# Fitting an antibody Fv to a DUF393 domain-containing protein

This site on a DUF393 domain-containing protein poses a problem of mixed chemistry. Glutamates and lysines lie among nonpolar side chains on helices, strands and loops, so an antibody must cover greasy surface without leaving buried polar groups unpaired. All structures and binding outcomes here are computational predictions, not measurements.

Target: MNKVYVDQNCSICSSYGEWISKQNNQLVIESHEMLSKQEYELDTLVFKTSSKNYYYSDAVIMSIASLGKFYKLIYILKIFPKKLRDYVYKVLSKNRYLFN

Starting Fv: VH: EVQLQESGPSLVKPSQTLSLTCSVTGDSISSGFWSWIRKFPGNKLEYMGYIYLNGLANYHPSLKSRISITRDTSKNQHYLQLSSVTTEDTATYYCANLRLDYWGEGTLVTVSA VL: DIVLTQSPATLSVTPGDSVSLSCRASQSTDNPVHWYQQKSHESPRLLIKYDTKLESGIPSRFSGSGSGTDFTLSINSVETEDFGMYFCQQYYDGSITFGGGTKLEIK

In silico complex, binder last:
């Protein structure tokens, strides 16, 4: 059972949760408040599967890729080093409340 | 500001279904997580369940066979149904957000013949 | 499942006393504990979140501490408005659990 944990106080984050759940109704969308203290303090999208948990840019890539078909093209983003992808993710995430 | 108000019958007979409505103002229920809690005589709180963003719900294991939480986003309401009630289901029922920082006023439901 | 055990069940005090309310979890998690107050005929009110963080508008005489399985709500110099029920609460593994509560009453 795959779970995406979102910040419900963030309009963009809630919109992502709504959008991805419409693409796959088997995907569970939970509040980030259900995370452990350590995970909550990372302040990131979290995607959990039965085998592995994903954080930062990997959470976005892997949750979208889990939809299958053309969505697997998102793997192209893995051409970029993880440190770079996560840096870009963190910069964007710091400003996520601007659109509230 | 987010405000919640419970409504429904105050008296239910044993074996019937308890049905309550939570009306939410100040926020859309499709963008948040919404929950039901009850307080028994004797001041014990029980978290009954909550509804996910995608409209599915998560229930307390002891209630799973008789509880249903649903929503109507066009009315900005969410609903509690508890089937096959007994006198042990007599409690004050609250709706709240998942963070439990916004609570409704609560509604007492008595189950008696 | 987590069980939260609060003790004592009832605590009788005189205004001005300092008190500590205990909440013990049945197993250690990395998840925080939150504290709520409920006065007669009112809805619960959040006091402390994430073990130690005082909610906005809550008097500084309230404080939270603890980790692992043992958590404490402290009230320094109890005031008459503080009498009522106190509950601890924890999120864990998709579940939300309340403690059994501690009643703070006037001696």
């Amino acid at each position: 059972m795959n779970k995406v944990y979102v910040d419900q106080n963030c309009s963009i984050c809630s919109s992502y949760g709504e959008w991805i759940s419409k693409q796959n109704n088997q995907l569970v969308i939970e509040s980030h408040e259900m995370l452990s203290k350590q995970e909550y303090e990372l302040d990131t999208l979290v995607f959990k599967t039965s085998s592995k948990n994903y954080y930062y840019s990997d959470a976005v890539i892997m949750s979208i890729a889990s939809l299958g078909k053309f969505y697997k093209l998102i793997y192209i983003l893995k051409i970029f080093p993880k440190k770079l992808r996560d840096y870009v993710y963190k910069v964007l995430s710091k400003n996520r409340y601007l659109f509230n | 500001e987010v405000q919640l108000q419970e409504s429904g019958p105050s008296l239910v007979k044993p074996s019937q279904t308890l049905s309550l409505t939570c009306s939410v103002t100040g926020d859309s229920i499709s963008s948040g997580f919404w929950s039901w809690i009850r307080k028994f005589p004797g001041n014990k709180l029980e978290y009954m369940g909550y509804i996910y963003l995608n409209g599915l719900a998560n229930y307390h294991p002891s209630l799973k066979s008789r509880i249903s939480i649903t929503r109507d986003t066009s009315k900005n309401q969410h609903y509690l149904q508890l089937s096959s009630v007994t006198t042990e289901d007599t409690a004050t029922y609250y709706c709240a957000n998942l963070r439990l920082d916004y609570w409704g006023e609560g509604t007492l439901v008595t189950v008696s013949a | 499942d987590i069980v939260l055990t609060q003790s004592p069940a009832t605590l009788s005090v005189t205004p001005g006393d300092s008190v500590s309310l205990s909440c013990r979890a049945s197993q250690s998690t990395d998840n925080p504990v939150h504290w709520y107050q409920q006065k007669s005929h009112e809805s619960p009110r959040l006091l402390i979140k994430y073990d130690t963080k005082l909610e906005s508008g809550i008097p500084s005489r309230f404080s939270g501490s603890g980790s692992g399985t043992d958590f404490t709500l402290s009230i320094n110099s109890v005031e008459t408005e503080d009498f009522g029920m106190y509950f601890c609460q924890q999120y864990y593994d998709g579940s939300i659990t309340f403690g059994g509560g501690t009643k703070l009453e006037i001696k």

Antibody residues carry H: or L: for the heavy or light chain, and target residues have no prefix. Numbering is sequential along each chain.

## 1. H:R99N + L:Y50H

H:R99 in CDR-H3 forms a salt bridge with E33, while L:Y50 in CDR-L2 rests against Y40. The calculation favors the pair, which becomes the working design.

H:N99 hydrogen-bonds to Q8, and L:H50 bonds to E33 while staying against Y40. Giving the glutamate a new partner may offset the lost salt bridge, though neither substitution can be credited alone.

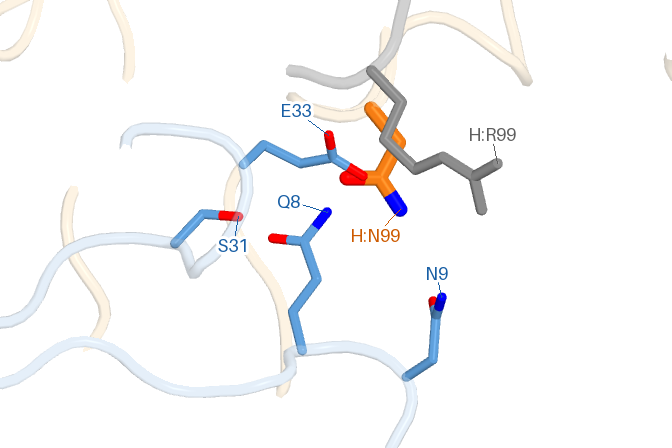
H:R99N near Q8, N9 and E33, with the old side chain gray, the new one orange and target residues blue. In every panel, a dashed line is a polar contact in that particular model; some don't hold up in repeat predictions, and the text doesn't count them.

## 2. H:F33N + H:N54D

H:F33 in CDR-H1 lies across V6, Q8, I29, E30 and S31, and H:N54 in CDR-H2 touches S21. Computed binding drops sharply, and both substitutions are discarded.

The model cannot place this antibody reliably, so there are no new contacts to interpret. Losing a broad aromatic surface is a plausible cause, but the added charge may also matter.

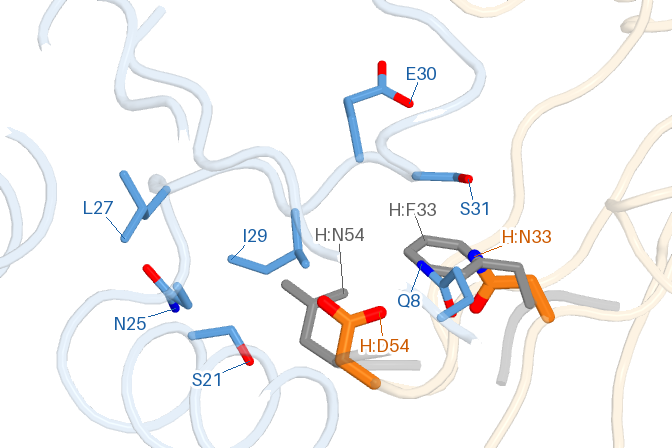
H:F33N and H:N54D with target residues including Q8, S21 and I29.

## 3. L:D30N + L:Y91E

L:D30 in CDR-L1 touches S36 and pairs backbone to backbone with K37. L:Y91 in CDR-L3 covers E33 and M34. This design ranks far worse and is dropped.

L:N30 keeps the backbone bond but leaves S36, and L:E91 retains only M34. Replacing a ring with a carboxylate near E33 probably costs both packing and electrostatic fit.

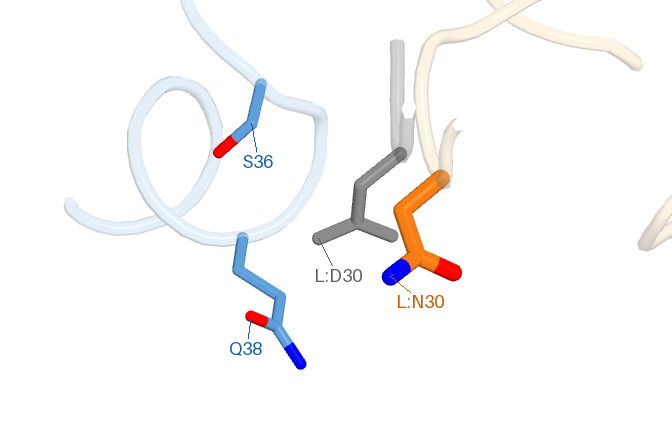
L:D30N beside S36 and Q38.

## 4. H:F33M + L:H50Y

This design changes the ring spanning V6 through S31 again, and returns L:H50, the partner of E33, to tyrosine. The modelled interface deteriorates badly, so neither is kept.

H:M33 reaches only E30 and S31, and L:Y50 touches E33 without hydrogen-bonding to it. Methionine seems a poor stand-in for a flat ring, although the lost bond could share the blame.

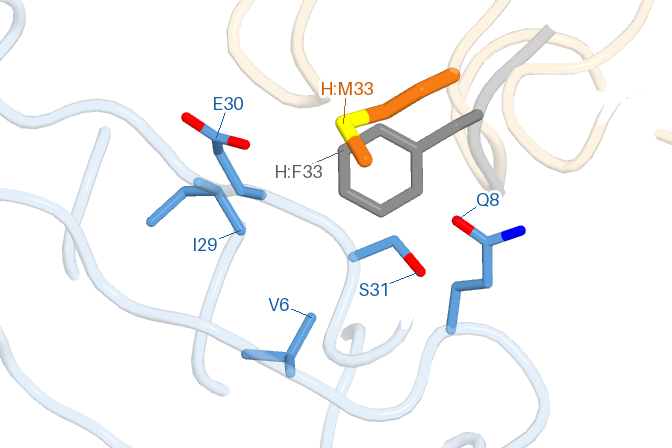
H:F33M with V6, Q8, I29, E30 and S31.

## 5. L:Y91R + L:G94H

Both sit in CDR-L3, where L:Y91 covers E33 and M34 and L:G94 only grazes E30 and M34. The pair is disfavored by the calculation and set aside.

Yet L:R91 gains a salt bridge to E33, and L:H94 bonds to K3 and E30. The contacts do not explain the loss; desolvating these groups or giving up glycine's flexibility may outweigh the new bonds.

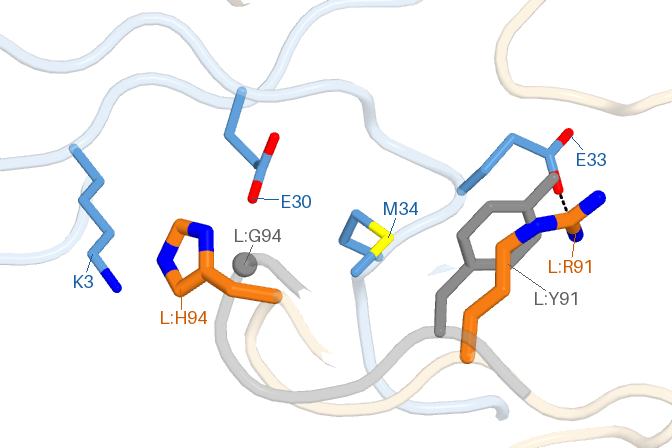
L:Y91R and L:G94H with K3, E30, E33 and M34.

## 6. L:P32Y

L:P32 in CDR-L1 touches just K37. With tyrosine there, computed binding goes up, and this becomes the working design.

L:Y32 keeps K37, extends to Y40 and E41, and hydrogen-bonds to E41. The ring likely covers helical surface beyond proline's reach while its hydroxyl serves the carboxylate. The gain comes despite H:Y50 losing its bond to E30.

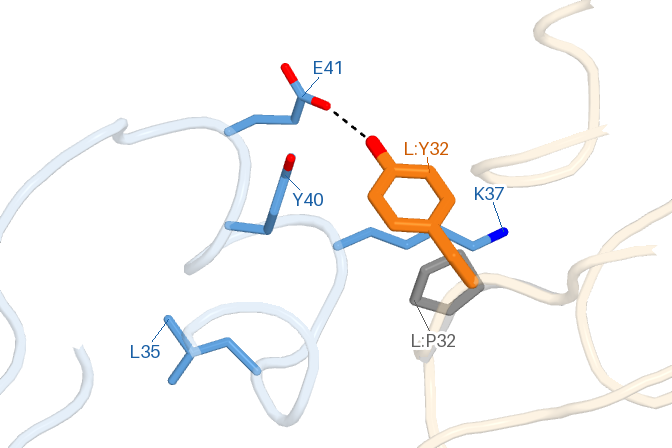
L:P32Y with K37, Y40 and E41.

## 7. H:L56H + H:N99Y

H:L56 in CDR-H2 scarcely reaches N25, and H:N99 now rests against Q8. The ranking hardly moves, and the working design stands.

H:H56 meets N25, while H:Y99 spreads over Q8, N9, H32 and E33, bonding to H32 and the Q8 backbone. Burying these polar groups may cost as much as the contacts return.

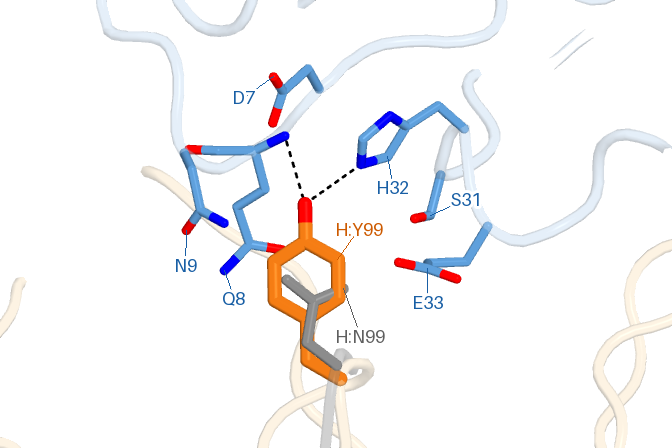
H:N99Y among Q8, N9, H32 and E33.

## 8. L:T29H

L:T29 in CDR-L1 makes only glancing contact with S36. Computed binding is essentially unchanged, so threonine stays.

Histidine is no more engaged, which suggests that this position lies outside the useful interface.

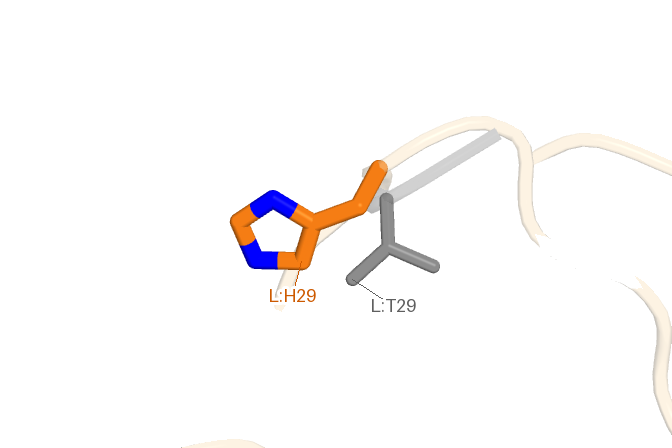
L:T29H, with no target residue near enough to draw.

## 9. H:N97H + H:N99Y

Both CDR-H3 asparagines face Q8, H:N97 only marginally. The calculation shows no real preference, and neither substitution is adopted.

H:H97 bonds to Q8, and H:Y99 to D7, H32 and the Q8 backbone. As in design 7, the new bonds may simply replace bonds to water.

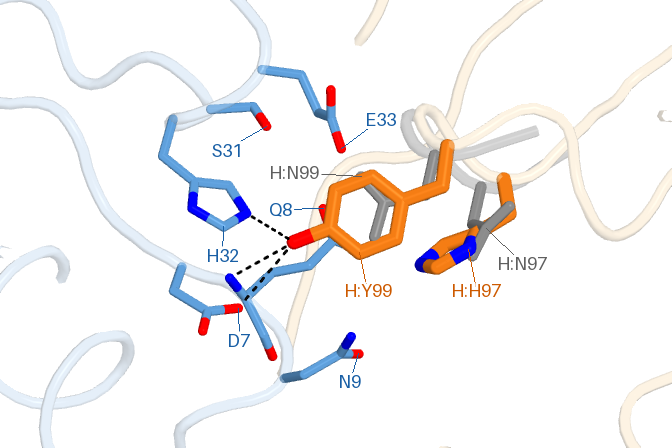
H:N97H and H:N99Y with D7, Q8, H32 and E33.

## 10. H:L56R + L:D93S

H:L56 brushes N25, whereas L:D93 in CDR-L3 forms a salt bridge with K3. The design ranks about level and is not carried forward.

H:R56 bonds to the N25 backbone, and L:S93 has no lasting target contact. Either the effects cancel or both interactions contribute little.

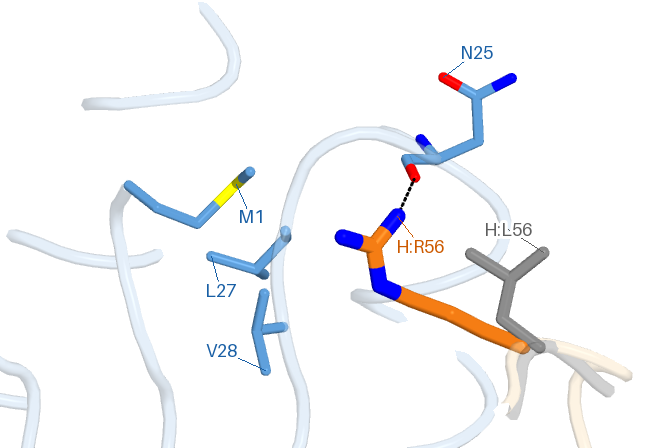
H:L56R near N25, L27 and V28.

## 11. H:S31I + L:Y32I

H:S31 in CDR-H1 lightly touches Q8 and S14, while L:Y32 spans K37, Y40 and E41. Computed binding falls steeply, and the pair is rejected.

H:I31 finds no steady partner, and L:I32 keeps K37 and Y40 but loses E41 entirely. Together with design 6, this suggests that tyrosine's reach and hydroxyl matter, although the heavy-chain substitution may also hurt.

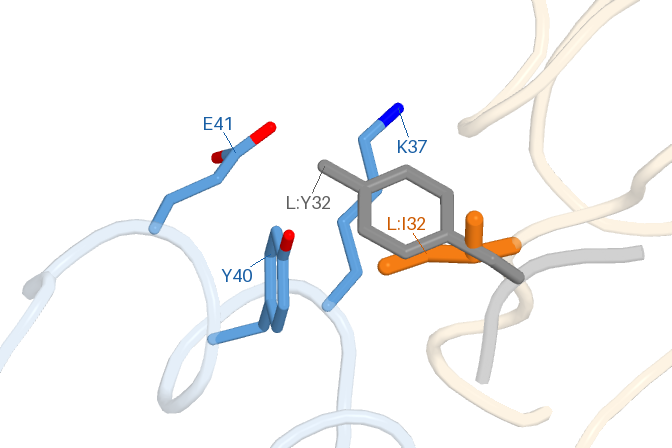
L:Y32I with K37, Y40 and E41.

## 12. H:N99D + L:N31R

H:N99 touches Q8, and L:N31 in CDR-L1 bonds to the M34 backbone. The modelled interface neither improves nor deteriorates appreciably, so both asparagines remain.

H:D99 bonds to Q8 and N9 but sits near the like charge of E33. L:R31 adds a bond to the L35 backbone and touches S36. Repulsion may offset these gains.

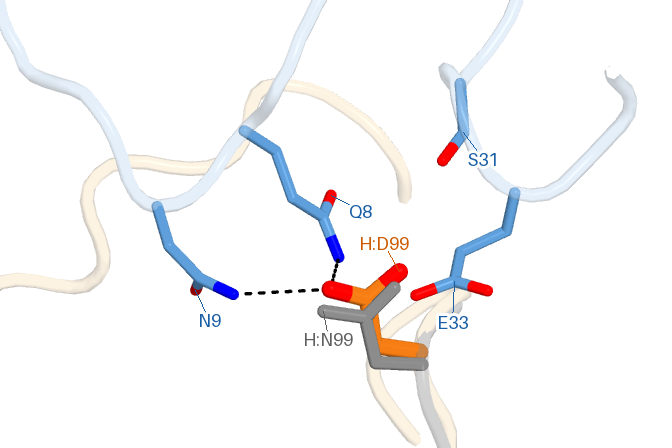
H:N99D with Q8, N9 and E33.

## 13. H:L98Y

H:L98 in CDR-H3 lies against S31 and M34. Tyrosine ranks much the same and is not retained.

H:Y98 keeps S31 but leaves M34, which L:I96 now contacts. The ring appears to be accommodated by redistributing the packing.

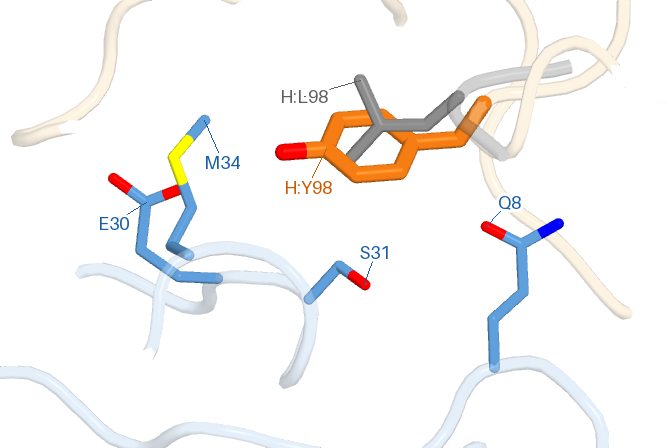
H:L98Y with Q8, E30, S31 and M34.

## 14. H:L53Y + H:L98F

H:L53 in CDR-H2 touches G17 and I29, and H:L98 again starts against S31 and M34. The modelled interface improves, making this the working design.

H:Y53 extends over V6, S14, G17, E18 and I29 and bonds to S14, while its neighbor H:N54 gains K22 and the E18 backbone. H:F98 trades M34 for E33. Lacking a side chain, G17 plausibly leaves room for a ring against the helix, though H:L53Y is never tested alone.

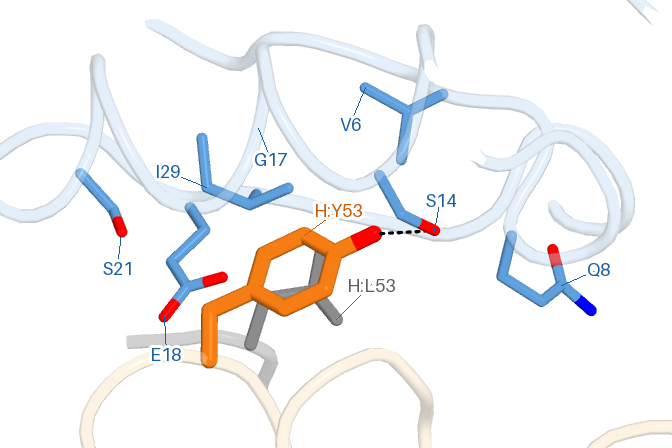
H:L53Y with V6, S14, G17, E18 and I29.

## 15. H:Y52F + L:D30T

H:Y52 in CDR-H2 rests on I29, and L:D30 holds its backbone bond to K37. Computed binding barely shifts, leaving the working design in place.

H:F52 loosens from I29, and L:T30 preserves the bond. Since asparagine does too, that bond seems to depend little on the side chain.

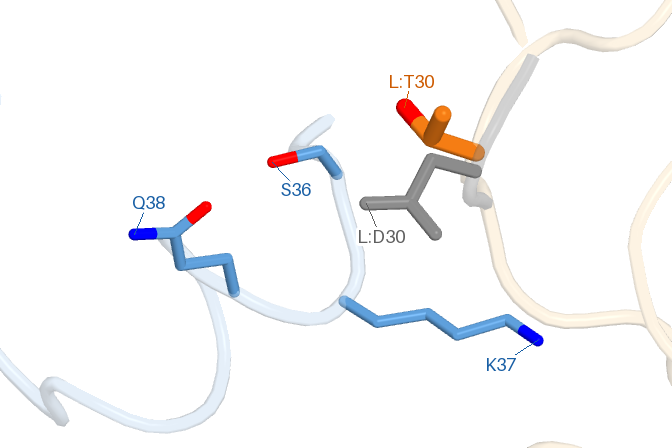
L:D30T with S36, K37 and Q38.

## The resulting Fv

Design 14 is the best overall, carrying H:L53Y + H:L98F + H:R99N + L:P32Y + L:Y50H. It ranks far better than the start, and its interface is predicted with confidence.

Final Fv: VH: EVQLQESGPSLVKPSQTLSLTCSVTGDSISSGFWSWIRKFPGNKLEYMGYIYYNGLANYHPSLKSRISITRDTSKNQHYLQLSSVTTEDTATYYCANFNLDYWGEGTLVTVSA VL: DIVLTQSPATLSVTPGDSVSLSCRASQSTDNYVHWYQQKSHESPRLLIKHDTKLESGIPSRFSGSGSGTDFTLSINSVETEDFGMYFCQQYYDGSITFGGGTKLEIK

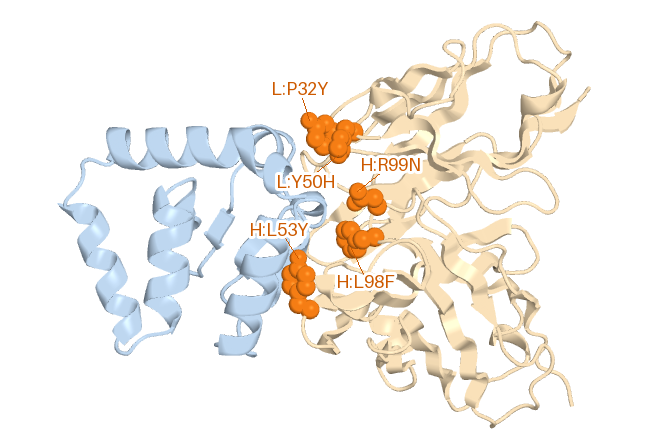
The final complex, with the target pale blue, the antibody pale orange and the substituted side chains as orange spheres.

## What this target wants

The predictions favor aromatic rings laid across the mixed surface, with polar atoms meeting specific partners. The clearest case is L:Y32, covering K37 and Y40 and bonding to E41. The other apparent anchors, inferred from paired substitutions, are H:F33 over V6, Q8, E30 and S31, H:Y53 over G17 with a bond to S14, and L:Y91 over E33 and M34.

Around them, the favored design uses neutral hydrogen bonds from L:H50 to E33 and H:N99 to Q8, a backbone pairing between L:D30 and K37, and a salt bridge from L:D51 to K37. Positions H:56, H:98, H:99 and L:29 appear tolerant of the alternatives tried against their working residues.

The calculations argue against replacing the rings at H:33 or L:32 with nonaromatic side chains, and against either charge at L:91. Extra hydrogen bonds around Q8 or N25 bring no clear predicted gain, and even a new salt bridge to E33 does not ensure one.